Interviewer: The target is mycothiol acetyltransferase: MGEDDFDDVLIRGAAVSDAARIAAVHIRSWRQAYAGIVPSTHLAALDEADRTRRWEADLRSGPQDDVRTWIAESGQQLLGFATLGPSRDEDAERGDVEIYSIYLDPGTWGRGVARDLMRTLLHEVPAGVTVRLWVMADNERARHFYRRHGFAPDGAERLDEIGGAEVLEVRYRRG

The starting nanobody, numbered sequentially along the chain, is: DVQLQASGGGSVQAGGSLRLSCVASQNILSRYFMGWYRQVPGSQRERVALIRGGRPEYAGSVEGRFTISRDNAKNSIYLQMNNLKPEDSAVYYCRAAGPFGYWGQGTQVTVSS

Here is the predicted structure of the unmutated complex.
Amino acid sequence: MGEDDFDDVLIRGAAVSDAARIAAVHIRSWRQAYAGIVPSTHLAALDEADRTRRWEADLRSGPQDDVRTWIAESGQQLLGFATLGPSRDEDAERGDVEIYSIYLDPGTWGRGVARDLMRTLLHEVPAGVTVRLWVMADNERARHFYRRHGFAPDGAERLDEIGGAEVLEVRYRRG
Amino acid sequence: DVQLQASGGGSVQAGGSLRLSCVASQNILSRYFMGWYRQVPGSQRERVALIRGGRPEYAGSVEGRFTISRDNAKNSIYLQMNNLKPEDSAVYYCRAAGPFGYWGQGTQVTVSS
């Protein structure tokens, strides 16, 4: 029988020592999300050791930048992570915040982990503060998820280039 | 992935000036916190200057002496450092800050008394 993944999920602030587990999930999530969109050689070249070092640096620097990362774990298995920080957009007002990412290990989808990470992030947002995020226009599942948590498109769009592929993103806002 | 290339470091006497440059390989300056950090051996990297939401912010120790600016057409940010002091000696890093941010290579600044 398969393992029961509905129990014993802990959400906590990430520590620098979590960097390797975060990097592994980050790479697996990226490979799944961009399969068929960016060249497979680009995805294959993602280097876990390099990503770990970059995550270590970011986790060390995060407190001085007001950037915070949470992980969701079951035992020693990291199920996902999410990051919140000040809005990066030029039209942001002082105090606006942004969800930079919510990533799940591909095997943990549909088990409430993303919802629990989202609730954790939103509890950290002061009352009356606008929260923003960017999502791929074609990712209907993610857009539906964000709408369930009070986000709506605010009219802003951008084109990004990822591995040579153009990706249209739309901005969502809550509050 | 974004590459950040910092340059302009060097040696200067106290009271002198240097200008650091950082060029991004992609057009990202309006979408990231762009900033300068510095590190002396044995210490953590500390924020020196940051552009957040289009607004500059400075560490207290450099305010009034350093100016951060950007040129979106050249994908570049700059740090003008005036009235340099020996305690400003460090490796200076540029950064595009985010959940998976990017760091440039460091550029050494050495200020002699």
């Amino acid at each position: 029988m398969g393992e029961d993944d509905f129990d014993d999920v802990l959400i906590r602030g990430a520590a620098v020592s979590d960097a390797a587990r975060i990097a592994a999930v980050h790479i697996r999530s990226w490979r799944q999300a961009y399969a068929g969109i960016v060249p497979s050689t680009h995805l294959a070249a993602l280097d876990e050791a390099d990503r770990t070092r970059r995550w270590e640096a970011d986790l060390r620097s995060g407190p001085q930048d007001d950037v915070r990362t949470w992980i969701a774990e079951s035992g020693q298995q990291l199920l996902g992570f999410a990051t919140l920080g000040p809005s990066r957009d030029e039209d942001a007002e002082r105090g606006d915040v942004e969800i930079y990412s919510i990533y799940l290990d591909p095997g943990t989808w549909g088990r409430g982990v993303a919802r629990d990470l989202m609730r954790t992030l939103l509890h950290e947002v002061p009352a009356g503060v606008t929260v923003r995020l960017w999502v791929m226009a074609d990712n209907e599942r993610a857009r539906h998820f964000y709408r369930r948590h009070g986000f709506a498109p605010d009219g802003a769009e951008r084109l990004d280039e990822i591995g040579g592929a153009e990706v249209l993103e739309v901005r969502y806002r809550r509050g | 992935d974004v590459q950040l290339q910092a340059s302009g470091g060097g040696s200067v006497q106290a009271g002198g000036s240097l200008r650091l440059s950082c060029v991004a390989s992609q057009n990202i300056l309006s979408r990231y916190f762009m900033g300068w950090y510095r590190q002396v051996p044995g210490s953590q990297r500390e924020r020196v200057a940051l552009i957040r939401g289009g607004r500059p912010e400075y560490a207290g120790s450099v305010e009034g002496r350093f100016t951060i600016s950007r040129d979106n057409a050249k994908n570049s940010i700059y740090l003008q450092m005036n009235n340099l002091k020996p305690e400003d000696s460090a490796v200076y890093y540029c950064r595009a800050a985010g959940p998976f941010g990017y760091w440039g290579q460091g550029t050494q600044v050495t200020v002699s008394s």

Designer: All structures and binding effects here are model predictions, so experiments might show something different.

Interviewer: In the binder, R52 of CDR2 forms a salt bridge with target D66 and rests on P86, while Y102 of CDR3 lies against target R54. Does R52L/Y102I improve binding?

Designer: No, it is a large predicted regression, and the variant has no reliable placement on the target. Leucine cannot keep the salt bridge, which may matter, but either edit could be responsible.

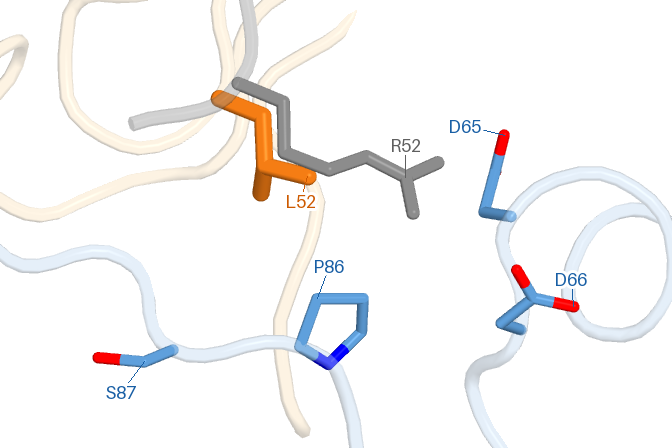
R52L near target D65, D66 and P86, with the old side chain gray, the new one orange and target residues blue. In every panel, a dashed line is a polar contact in that particular model; the description keeps to bonds found in a majority of the models.

Interviewer: Binder L29 in CDR1 has no steady target contact, while F100 in CDR3 nestles against the target's helical residues H26, R51, R54 and W55. How does L29V/F100I affect the favourability of binding?

Designer: It is predicted to go up, making this the best design so far. I100 keeps the same partners and V29 still has none, although binder R47 loses its salt bridge to target D65. A compact, branched hydrophobe may fit that patch better than a ring, but V29 could also help indirectly.

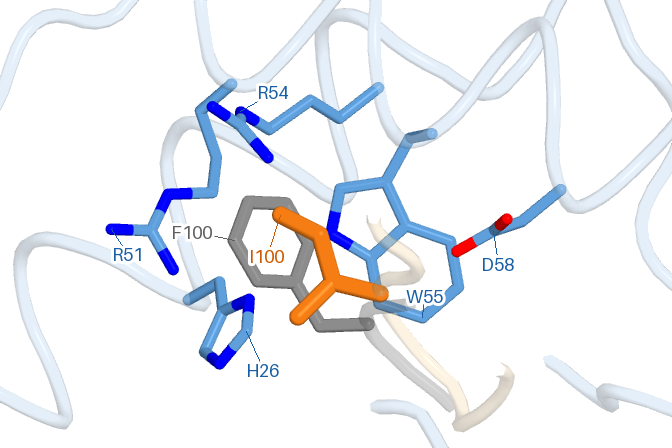
F100I among target H26, R51, R54 and W55.

Interviewer: In the binder's CDR3, G98 grazes target D58, R88 and Y100, and G101 hydrogen-bonds through its backbone to target R54 and D58. Could G98M/G101K boost binding?

Designer: No, it is expected to reduce binding sharply. No dependable complex emerges, perhaps because long side chains crowd a loop that lies close to the target.

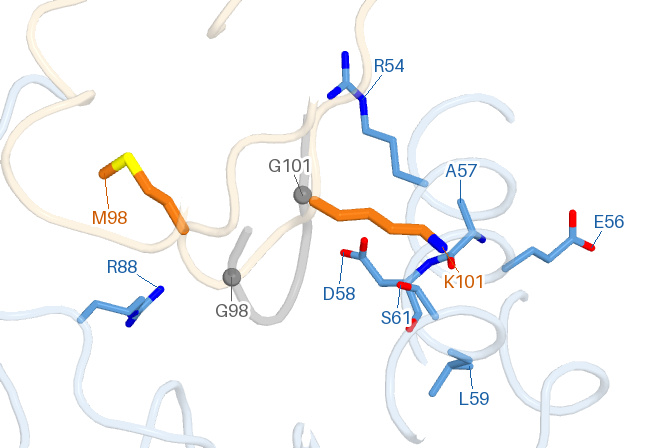
G98M and G101K, laid onto the earlier design's pose, near target R54, D58, S61 and R88.

Interviewer: Binder R55 in CDR2 hydrogen-bonds to the backbone of target A92 and leans on the like-charged R94. Binder I100 covers the patch around target W55. How does R55E/I100D stack up against the best design so far?

Designer: Far behind it in the predictions, with no convincing bound arrangement. Glutamate might seem to suit target R94, but burying aspartate in place of isoleucine could outweigh any gain.

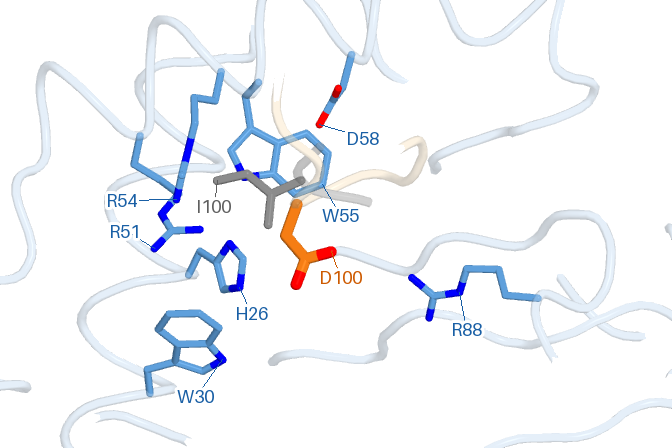
I100D among target H26, R51, R54 and W55.

Interviewer: Binder R52 reaches target D66, P86 and the backbone of D65, while binder R55 meets target A92 and R94. Which direction does affinity move with R52K/R55P?

Designer: Steeply downward, as modelled, and the pose becomes uncertain. Lysine keeps the charge but lacks arginine's flat hydrogen-bonding group, and proline may distort CDR2.

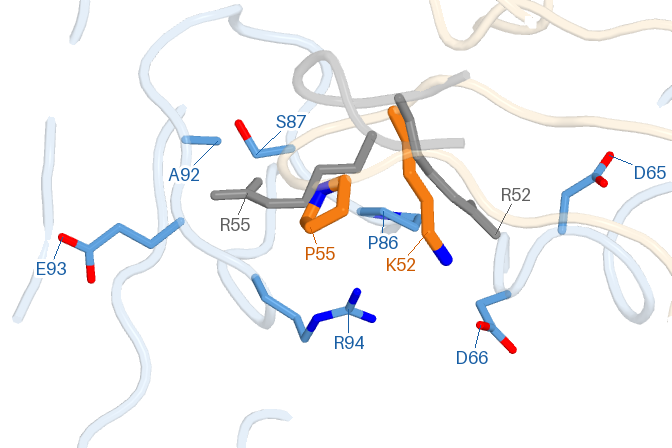
R52K and R55P near target D65, D66, P86, A92 and R94.

Interviewer: In the binder's CDR1, S30 brushes target R88 and E90, and F33 sits against target D65, V67 and R88. What does S30R/F33I do to affinity?

Designer: It reduces predicted affinity. R30 forms a salt bridge with target E90, and I33 contacts target P86 and R88. However, binder R70 loses its own bridge to E90, and binder Y37 and W103 lose packing. The new ion pair seems merely to replace an old one while the framework's fit loosens.

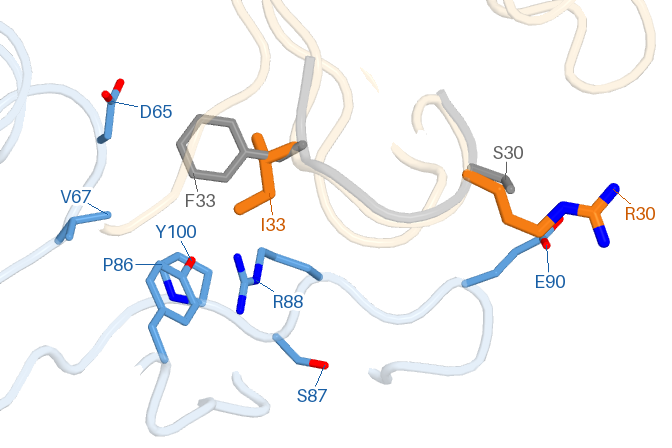
S30R and F33I near target D65, P86, R88 and E90.

Interviewer: Binder G53 in CDR2 skims target S87, D89 and E90, and binder P99 in CDR3 lightly meets target residues including W55 and Y100. Is G53Q/P99I an improvement?

Designer: No, a predicted regression. Q53 hydrogen-bonds to the backbone of target S87 and rests on A92, while I99 makes only glancing contacts. Despite some gains elsewhere, binder R70 loses target E90 and binder Y37 loses target Q64, which may cost more than the additions bring.

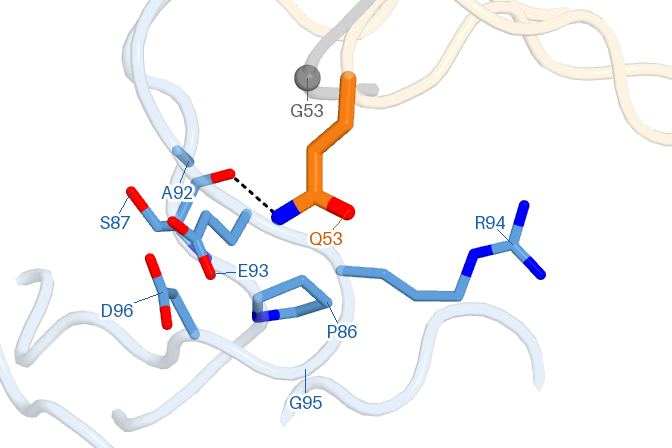
G53Q near target P86, S87 and A92.

Interviewer: Binder R31 in CDR1 pairs with target D160 close to the like-charged R158, and the backbone of binder G101 bonds to target R54 and D58. How is the favourability of binding affected by R31K/G101R?

Designer: It is computed to fall a long way, leaving no trustworthy pose. Both variants with a long, positive residue at 101 fare this way, suggesting crowding or repulsion from target R54, though neither isolates that edit.

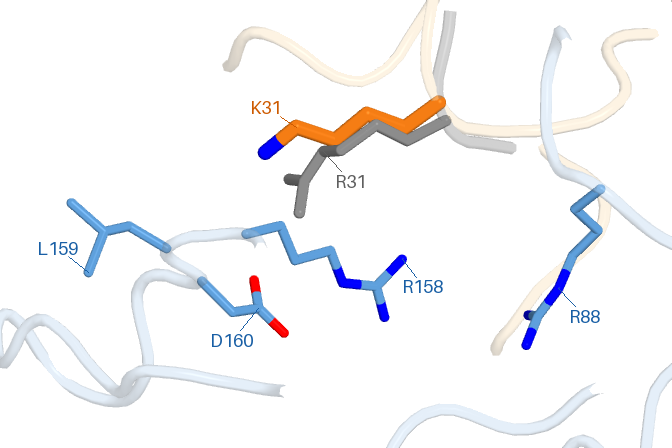
R31K, laid onto the earlier design's pose, near target R88, R158 and D160.

Interviewer: Could P99A/G101E boost binding, given binder P99's light contacts and G101's backbone bonds to the target helix?

Designer: No, predicted binding drops heavily, and the binder finds no clear seat. Glutamate may be too long and may repel target D58, while losing proline could loosen CDR3.

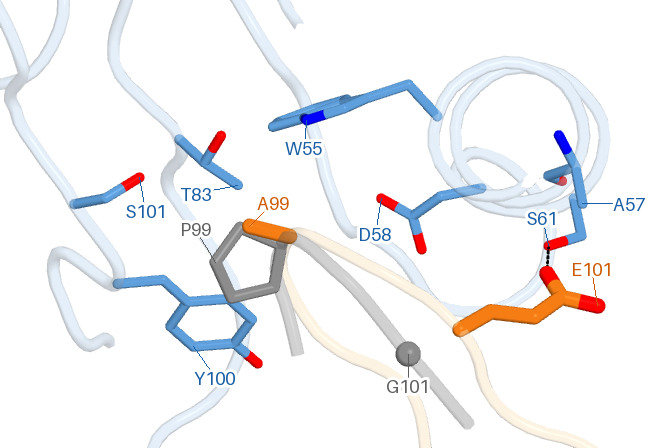
P99A and G101E near target W55, D58, S61 and Y100.

Interviewer: Binder F33 lies against target D65, V67 and R88, and binder R55 engages target A92 and R94. How does F33V/R55S compare with the best design so far?

Designer: It is predicted to fall far behind, with no reliable interface to inspect. Both side chains shrink, so they may no longer reach their partners.

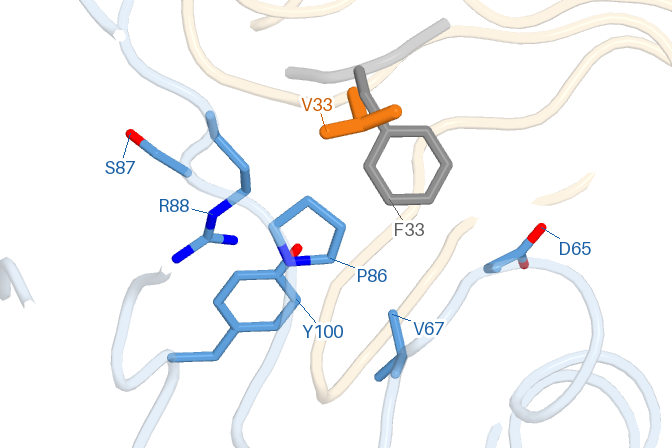
F33V near target D65, V67 and R88.

Interviewer: In the binder's CDR3, A97 just reaches target R88, and G101 offers only backbone bonds to target R54 and D58. Which way does affinity move with A97G/G101S?

Designer: Upward in the predictions, so both edits carry forward. S101 keeps the backbone bond to target D58 and adds one from its hydroxyl, while G97 still grazes target R88. Serine seems small enough to fit and able to donate to the carboxylate, though G97 may contribute. The gain comes despite lost salt bridges from binder D1 and R52 to target R54 and D66, respectively.

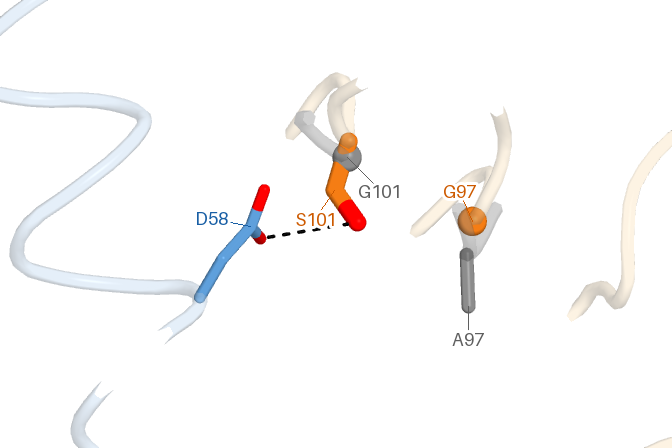
A97G and G101S with target D58.

Interviewer: Binder P56 in CDR2 has no lasting target contact, and binder Y102 rests on target R54. What does P56T/Y102D do to affinity?

Designer: It raises predicted affinity, and this becomes the best design so far. D102 forms a salt bridge with target R54, binder D1 gains bridges to target R51 and R54, and T56 makes no steady contact. Matching this positive stretch of helix with negative charge is the likeliest explanation, although the edits are not separated.

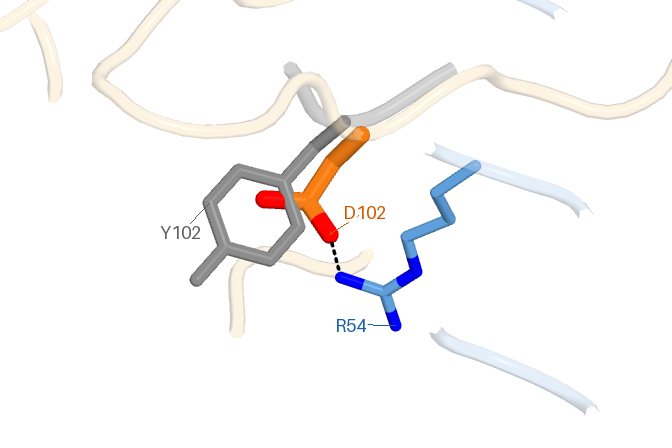
Y102D beside target R54.

Interviewer: Binder R31 now pairs with target D160 and makes a backbone bond to R88, while binder G53 skims the target loop from S87 to E90. Does R31L/G53Y improve binding?

Designer: No, the predicted regression is large. Y53 lies against target E90, but L31 has no steady partner, and binder R52 loses its hold on target D65 and P86. Giving up the D160 salt bridge probably hurts, and tyrosine's bulk may displace its neighbour.

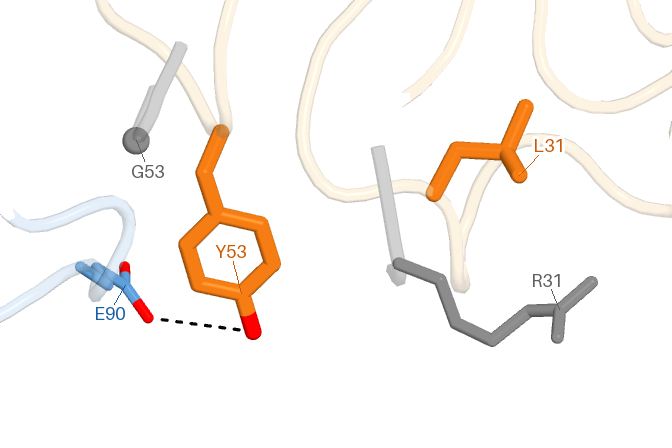
R31L and G53Y with target E90, the old binder laid onto the new pose.

Interviewer: With binder G53 beside that same loop and binder R55 on target A92 and R94, how does G53D/R55K affect the favourability of binding?

Designer: It goes down steeply in the model, and no well-defined complex results. Aspartate would sit near the target's acidic D89 and E90, and lysine may not reproduce arginine's bond to the A92 backbone.

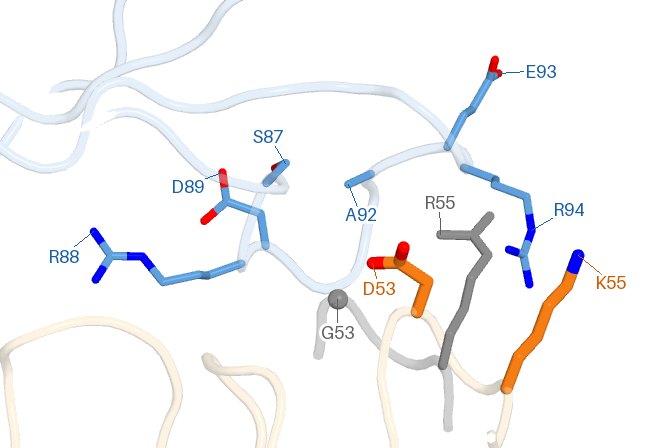
G53D and R55K near target S87, D89, A92 and R94.

Interviewer: Binder R55 bonds to target A92 and leans on R94, and binder S101 holds target D58 through backbone and side chain. Could R55N/S101G boost binding?

Designer: No, binding is expected to weaken greatly. N55 only brushes target A92 and R94, and G101 only brushes target R54 and D58. Losing hydrogen bonds at both sites plausibly explains the drop.

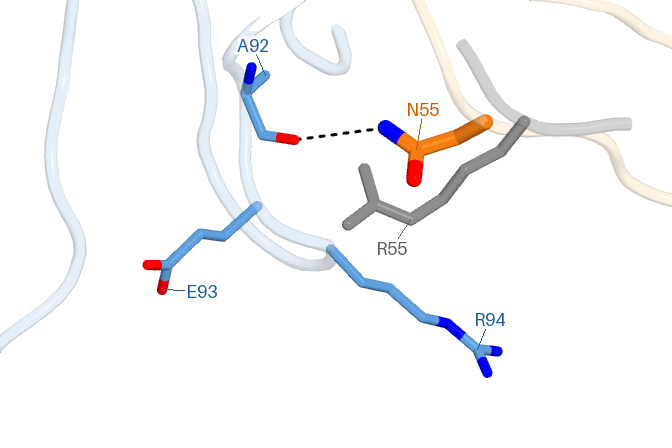
R55N near target A92, E93 and R94.

Interviewer: Binder S101 bonds to target D58, and binder D102 pairs with target R54. How does S101D/D102N stack up against the best design so far?

Designer: Far behind on predicted binding. D101 hydrogen-bonds to target S61 and the backbone of D58, but presses its negative charge close to D58's. N102 keeps a hydrogen bond to target R54 without the salt bridge. Poorer charge matching at both positions probably outweighs those bonds.

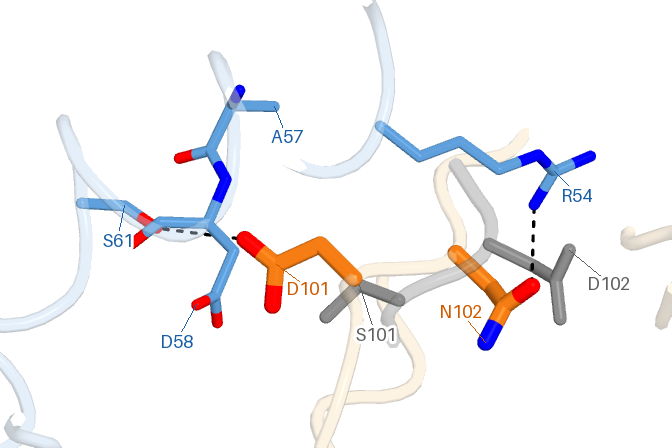
S101D and D102N near target R54, D58 and S61.

Interviewer: Binder G53 lightly contacts the target's S87 to E90 loop, and binder S101 is hydrogen-bonded to target D58. Where does affinity move with G53P/S101L?

Designer: Sharply downward, by prediction, with no settled pose. Proline restricts a backbone that may need glycine's freedom, and leucine puts nonpolar bulk where a hydroxyl meets a carboxylate.

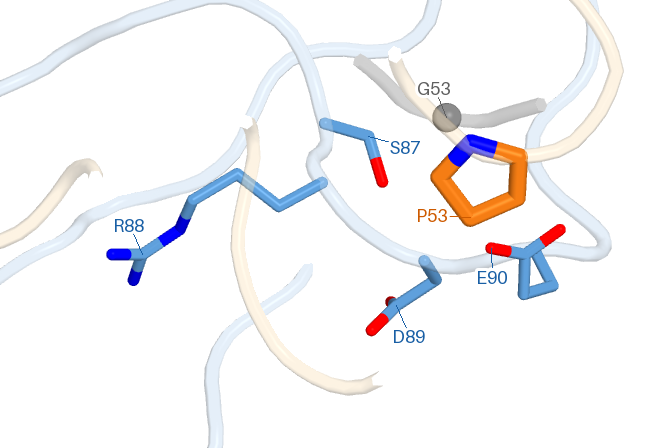
G53P, laid onto the earlier design's pose, beside target S87, R88, D89 and E90.

Interviewer: Binder R55 engages target A92 and R94, and binder D102 bridges to target R54. What does R55N/D102Y do to affinity?

Designer: It reduces computed affinity. N55 rests on target R94 without bonding to A92, and Y102 trades the salt bridge for packing. Binder D1 also loses its bridge to target R51, and binder I100 its packing on target W55. The drop is smaller than with R55N/S101G, suggesting that, alongside N55, serine at 101 matters more than aspartate at 102.

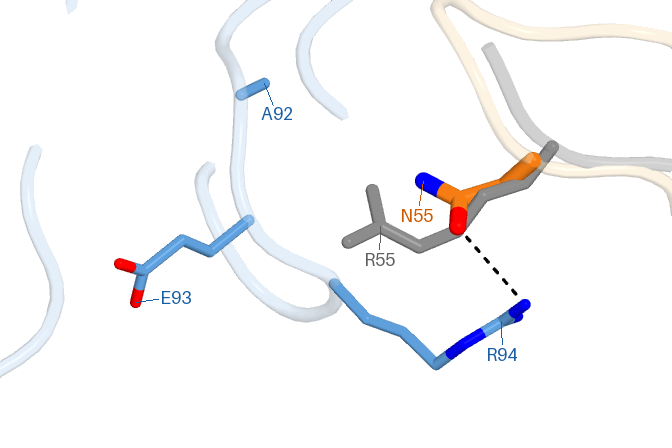
R55N beside target A92, E93 and R94.

Interviewer: Which design is best overall?

Designer: The one carrying L29V/P56T/A97G/F100I/G101S/Y102D, which is predicted to bind far better than the start and has a confidently modelled interface: DVQLQASGGGSVQAGGSLRLSCVASQNIVSRYFMGWYRQVPGSQRERVALIRGGRTEYAGSVEGRFTISRDNAKNSIYLQMNNLKPEDSAVYYCRAGGPISDWGQGTQVTVSS

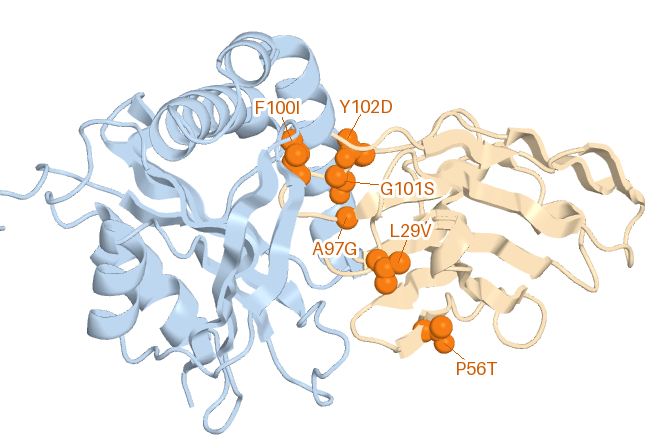
The whole final complex, with the target pale blue, the binder pale orange and side chains that differ from the start as orange spheres.

Interviewer: What does this target want from a binder?

Designer: The predictions favour a CDR3 matched to the target's helical surface: a compact hydrophobe at 100 against target H26, R51, R54 and W55, a small hydrogen-bond donor at 101 for target D58, and an acid at 102 for target R54. Binder D1 adds negative charge beside target R51 and R54.

Around that core, they favour keeping the binder's arginines: R31 for target D160, R70 for E90, R95 for D58 and D65, and R52 and R55 for the target backbone at D65 and A92. Binder F33, Y37 and W103 supply aromatic packing, while binder R45 and R47 hold target Q64.

They disfavour large or charged residues at binder position 101, an acid at 100, smaller residues at 33, and replacements for G53 or R55. Since the edits come in pairs, each of these preferences is an inference. In these predictions, a new contact needs weighing against the contacts it displaces and the charges it brings together.